# Side-chain substitutions in a minibinder for a bacterial Fic protein

The target was a bacterial Fic family protein: MGQKDGTIAGSVAQSDHDKWYRELFAPSVTAGILEATDLAGYRNHPVYIRRSMHVPPNYQAVRELIPTFFDLLQNEKEPAVGVVLGHYFFVYIHPYMDGNGRMGRFLMNVMLASSGYPWMVVPVEQRAEYMAALEEASVNHNITPFADFLAGLIDPAT

The starting minibinder was: MSDESIAARIRRSDDRQNGGYGARIYAAIDELDDPELYAEQKAYAERHPDTDSPNAVWIDWDN

This is the structural model for those sequences.
Amino acid sequence: MGQKDGTIAGSVAQSDHDKWYRELFAPSVTAGILEATDLAGYRNHPVYIRRSMHVPPNYQAVRELIPTFFDLLQNEKEPAVGVVLGHYFFVYIHPYMDGNGRMGRFLMNVMLASSGYPWMVVPVEQRAEYMAALEEASVNHNITPFADFLAGLIDPAT
Amino acid sequence: MSDESIAARIRRSDDRQNGGYGARIYAAIDELDDPELYAEQKAYAERHPDTDSPNAVWIDWDN
Repeated sequence: MGQKDGTIAGSVAQSDHDKWYRELFAPSVTAGILEATDLAGYRNHPVYIRRSMHVPPNYQAVRELIPTFFDLLQNEKEPAVGVVLGHYFFVYIHPYMDGNGRMGRFLMNVMLASSGYPWMVVPVEQRAEYMAALEEASVNHNITPFADFLAGLIDPAT
Repeated sequence: MSDESIAARIRRSDDRQNGGYGARIYAAIDELDDPELYAEQKAYAERHPDTDSPNAVWIDWDN
């Protein structure tokens, strides 16, 4: 079974993130990044994260968490907060069987673009720092390294 | 009003006082997640790190 990635734009109304996902991730928009297949529903099994002490919420909780997450995200009035904490909590909840990192980063970039910021990419040589910051935020509830890391990528030389 | 850095805005907004965005999400997680199942999954992950099995799929943060 080929469960594949899904995500949604950060300025979405509360209706249906799968609908927004299909419009934003259509093959003409994301050529080759995602499978053209169904962006299957939320995971029905536990997932664990390699080399991490973070255990994502139980898959049954995901079904209620994701609507709540997008509702709260929609009501966040600070774009930078929505972008960074939206990305963080999407990957923290880890709603799909696979591709949550890629989807979380895509969601982040759609929110950045809709807020007038440039697209951002985590450079390969900084991925260890990115993942260490995610670990510190998720396991120790300390968002500061993650906020500093992403702000450094969003703010600097663009 | 002043121009704040992006990082300063994020840190201030992570304030758990009176319903900051982060606090609201964590409260929803705490309410909806099963603490006994979480503890069981945590113990399992600690005993079998990075070991795929029929009932335990291991994913990279950055997949």

All structures and effects described here were predicted by computation, not measured, and real binding may differ.

## Helices 1, 2 and 3

The first candidate changed binder arginine 9 to serine in helix 1 and isoleucine 25 to lysine in helix 2. The predicted effect was strongly negative, and the starting design remained the current lead. Arg9 had only grazed the target, whereas Ile25 had nestled against target Phe69, Leu72 and Phe89. The altered binder could not be placed reliably. A charge in that hydrophobic patch was a plausible cause, although neither substitution was tested alone.

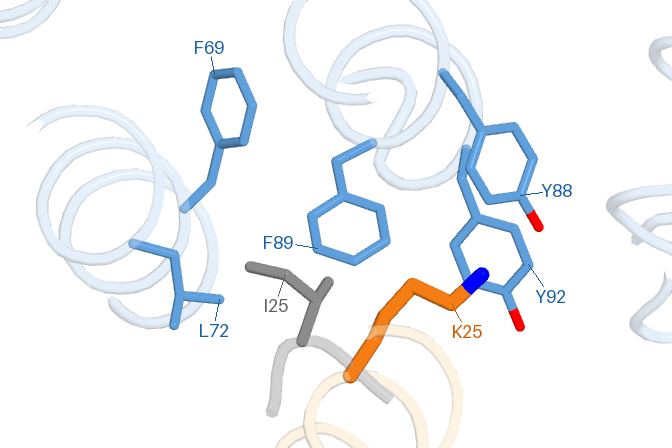
Isoleucine 25 to lysine, with the old side chain in gray, the new one in orange, and target residues including Phe69, Leu72 and Phe89 in blue. Here and below, any dashes link polar atoms that lie close in one sampled model; a bond that most other predictions lack is treated as absent in the text.

Changing leucine 32 to phenylalanine, in helix 2, left predicted affinity about the same and was not adopted. Leucine had rested on target Glu64 and Leu65, while the ring lay against Ala61 and Glu64. The extra bulk seemed merely to shift the contact.

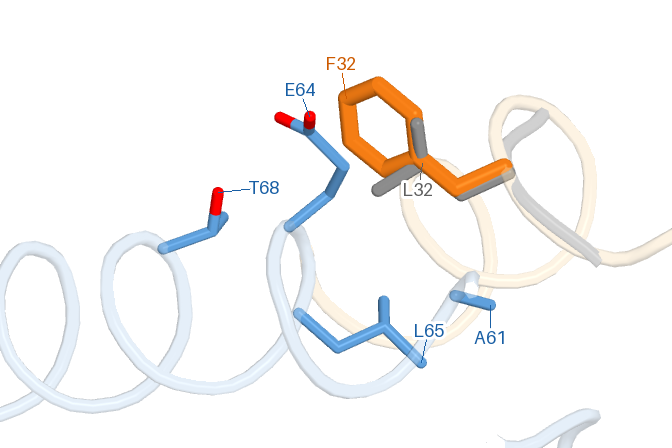
Leucine 32 to phenylalanine, beside target Ala61, Glu64 and Leu65.

In helix 3, tyrosine 44 to serine was computed to be unfavorable and was dropped. The binder's ring had leaned on target Tyr48, which the short serine hardly reached, so lost aromatic packing probably explained the decline.

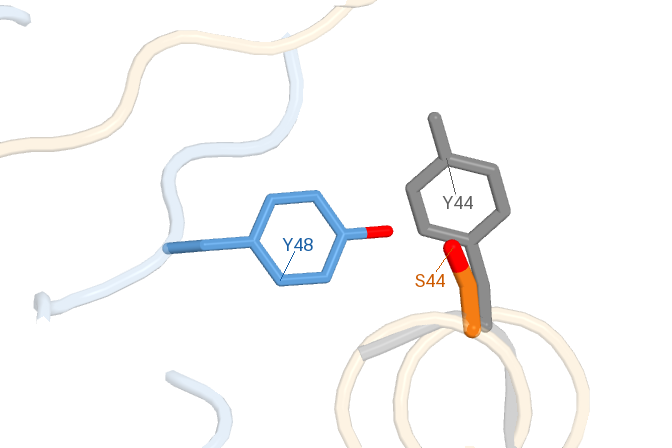
Tyrosine 44 to serine, next to target Tyr48.

## The C-terminal loop near target Glu135

With tryptophan 61 to arginine, in the binder's C-terminal loop, predicted affinity rose, and this candidate became the current lead. Tryptophan had filled a site including target Ile49, Val91, Met131 and Leu134, and had hydrogen-bonded to Glu135. Arginine still lay along Ile49, Met131 and Leu134, but formed a salt bridge with Glu135 and a hydrogen bond to target Ser52. Its hydrocarbon stem and charged tip apparently suited a greasy site containing an acid.

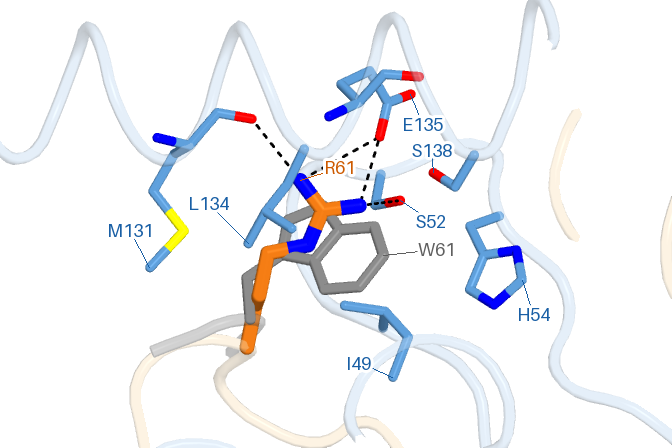
Tryptophan 61 to arginine, among target Ile49, Ser52, Met131, Leu134 and Glu135.

At the same position, arginine 61 to leucine was predicted to destabilize the complex, so Arg61 stayed. Leucine touched target Val91 and Gly101 in place of arginine's partners and could not pair with Glu135. Hydrophobic contact alone seemed a poor replacement.

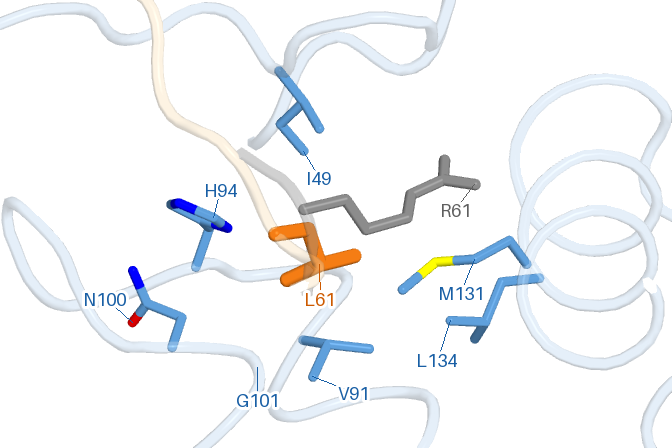
Arginine 61 to leucine, with target Ile49, Val91, Gly101 and Met131.

Arginine 61 to serine also lowered predicted affinity and was discarded. Serine found no consistent partner on the target, giving up both the packing and the salt bridge. Polarity was presumably of little use without reach.

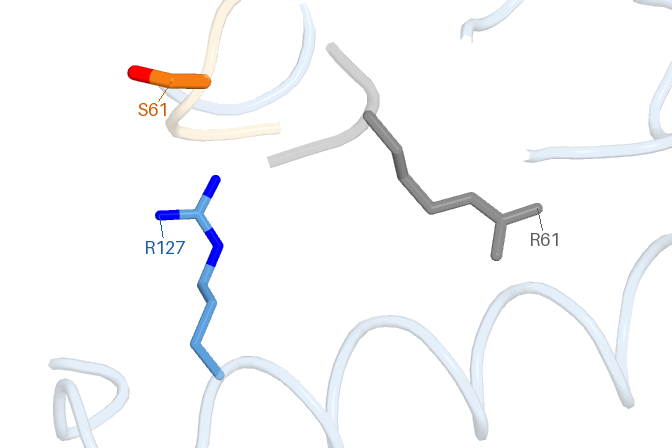
Arginine 61 to serine near target Arg127, with the old binder overlaid on the new pose.

## Where helices 2 and 3 meet the target

Leucine 37 to glycine, in helix 3, had a negative predicted effect and was not kept. Leucine had covered target Asn58, which glycine scarcely contacted. Removing the side chain may have cost both packing and helix stability, since glycine makes a backbone more flexible.

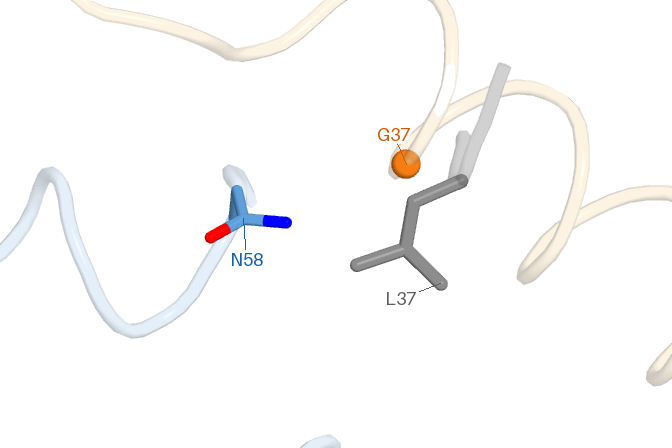
Leucine 37 to glycine, opposite target Asn58.

Back in helix 2, leucine 32 to alanine was computed to be roughly neutral, and the current lead kept its leucine. Alanine retained contact with target Leu65 and exchanged Glu64 for Ala61. Together with the phenylalanine result, this suggested a position tolerant of nonpolar side chains of very different sizes.

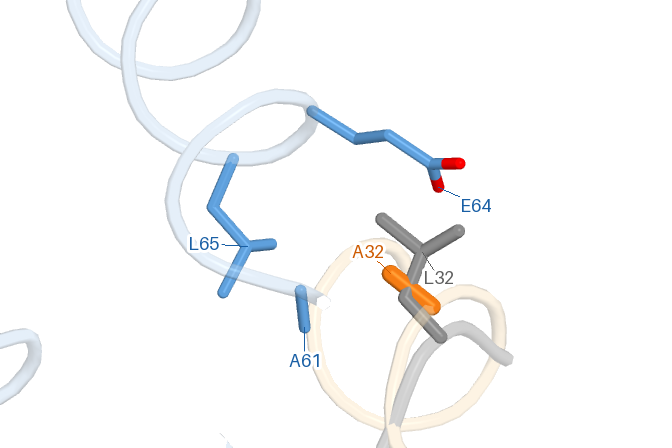
Leucine 32 to alanine, beside target Ala61, Glu64 and Leu65.

Predicted affinity hardly moved with glutamine 41 to glutamate in helix 3, and Gln41 was retained. Both side chains lay on target Tyr48, with glutamate touching Pro46 instead of Val55. The two amino acids have nearly the same shape, which may have mattered more here than charge.

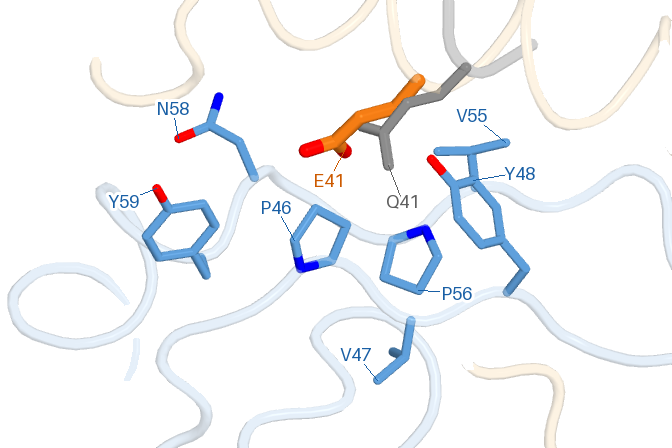
Glutamine 41 to glutamate, with target Pro46, Tyr48 and Val55.

## Helix 1 and the surface around target Tyr48

Valine 57 to alanine, in the binder's C-terminal loop, was computed to be unfavorable and was set aside. The main-chain hydrogen bond to target Tyr48 survived, and alanine added contact with target Val47, so local contacts did not explain the result. Farther away, binder Arg11 lost its salt bridge to target Asp148.

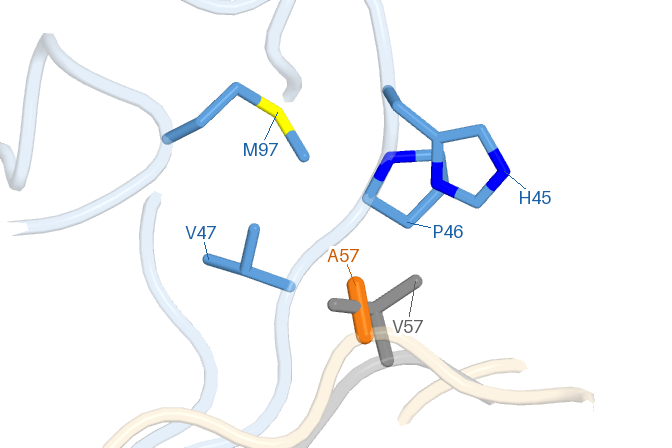
Valine 57 to alanine, near target Pro46, Val47 and Met97.

For arginine 9 to tyrosine in helix 1, the predicted effect was negative, leaving the current lead unchanged. Arginine had only brushed target Glu78 and Val81, while tyrosine pressed against both and hydrogen-bonded to Glu78. However, binder Tyr21 lost contact with target Phe89, and binder Ile25 with target Leu72. The local gain may have been outweighed by looser packing along helix 2.

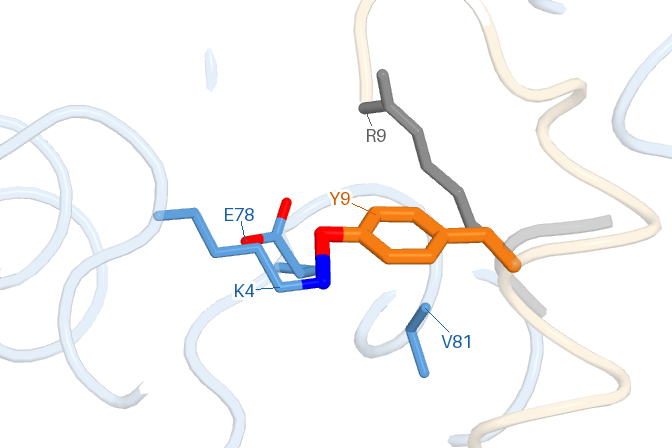
Arginine 9 to tyrosine, facing target Glu78 and Val81.

Glutamine 41 to tyrosine, in helix 3, was predicted to destabilize the complex severely and was rejected. Tyrosine kept glutamine's contacts with target Tyr48 and Val55 and added Pro46, while binder Ser13 and Tyr21 parted from target Val81 and Phe89, respectively. Since glutamate had been tolerated, the ring's bulk may have disturbed the fit, but the contacts did not account for so large a drop.

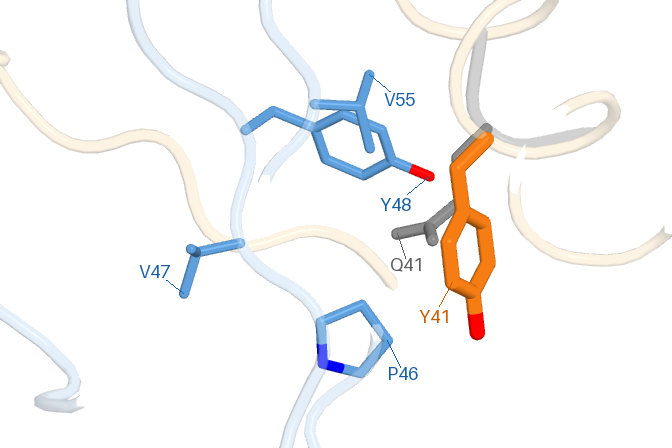
Glutamine 41 to tyrosine, with target Pro46, Tyr48 and Val55.

Another candidate paired alanine 7 to valine in helix 1 with glutamate 46 to tyrosine in helix 3. Predicted affinity fell, and neither was carried forward. Ala7 had sat against target Ala147 and Asp148, whereas valine met Thr144, and binder Arg11 lost its hold on target Thr144 and Asp148. Binder position 46 touched target Met53 either way. The branched valine may have displaced helix 1, but the two effects could not be separated.

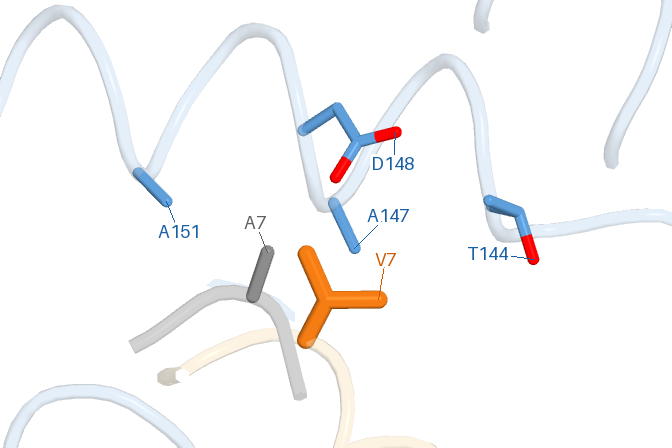
Alanine 7 to valine, alongside target Thr144, Ala147 and Asp148.

Changing lysine 42 to asparagine in helix 3 was computed to be unfavorable, so lysine stayed. Both residues contacted target Val55, but only lysine hydrogen-bonded to the backbone of target Met53. Asparagine was probably too short to span that gap.

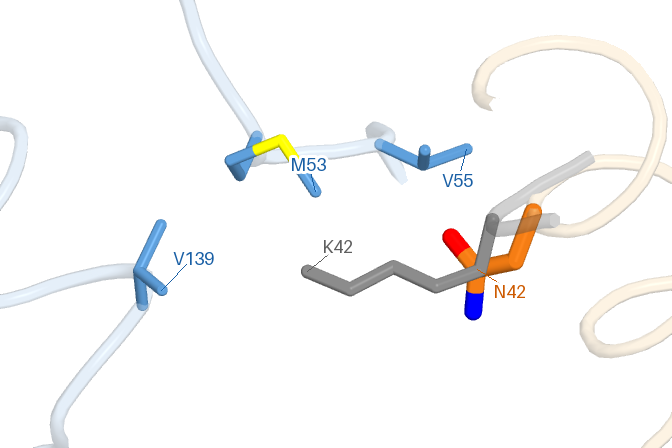
Lysine 42 to asparagine, near target Met53 and Val55.

## The face of helix 2 and the binder's tail

Tyrosine 21 to leucine, in helix 2, was predicted to stabilize the complex and joined Arg61 in the current lead. Tyrosine had contacted target Phe69, Leu72, Leu73, Leu85, Gly86 and Phe89. The new side chain kept the target leucines as neighbors, gave up the others and added Glu76. A compact aliphatic group may have fitted this leucine-rich patch more comfortably than a ring bearing a polar hydroxyl.

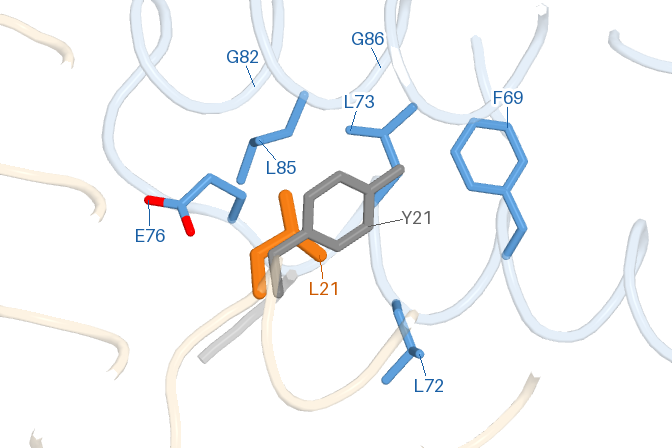
Tyrosine 21 to leucine, among target Leu72, Leu73, Glu76 and Leu85.

The next candidate combined tyrosine 26 to tryptophan in helix 2 with aspartate 62 to leucine in the C-terminal loop. The predicted effect was positive, and both entered the current lead. Tryptophan stayed against target Tyr88, Phe89 and Tyr92, but lacked tyrosine's hydrogen bond to Tyr88 and its contact with His141. Leucine gave up aspartate's salt bridges to target Arg105 and Arg127, kept the backbone hydrogen bond to Arg105, and settled against Arg127 and Tyr130 as well as Met131. Broader nonpolar surfaces may have repaid the lost polar bonds, though neither substitution could be credited alone.

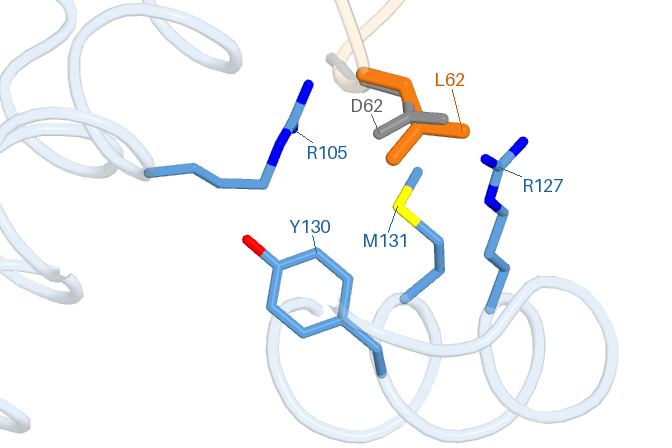
Aspartate 62 to leucine, with target Arg105, Arg127, Tyr130 and Met131.

## The whole interface

The best design overall carried Leu21, Trp26, Arg61 and Leu62. It was computed to be far more favorable than the start, and its interface was predicted with confidence.

Its sequence was: MSDESIAARIRRSDDRQNGGLGARIWAAIDELDDPELYAEQKAYAERHPDTDSPNAVWIDRLN

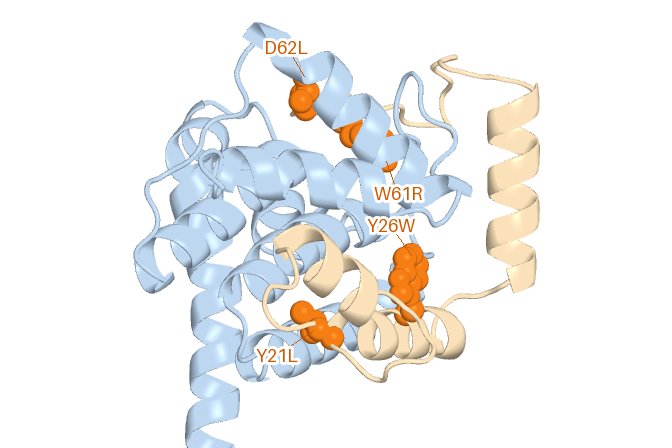
The final complex, with the target in pale blue, the binder in pale orange and side chains that differ from the start as orange spheres.

The predictions favored a hydrophobic face on helix 2: an aliphatic Leu21 against the target's leucines, Ile25 and Ile29 by target Phe89, and an aromatic residue at position 26 against target Tyr88 and Tyr92. In the tail, they favored a long, positive Arg61 that reached target Glu135 while lying on Met131 and Leu134. Nonpolar Leu62 and Trp26 were supported only as a pair.

Elsewhere, the preferred binder kept Leu37 on target Asn58, a medium-sized residue 41 and aromatic Tyr44 on target Tyr48, and a long Lys42 reaching the target's backbone. It also kept Arg9, a small Ala7, and Val57 in the stretch that paired with the target's main chain. Binder position 32 accepted both small and large nonpolar groups.

The predictions argued against shortening binder residues 37, 42, 44, 57 or 61, against tyrosine at 9 and especially 41, and, less certainly, against a charge at 25. Added contacts did not reliably raise predicted affinity, and a side chain's fit to its site appeared to matter more.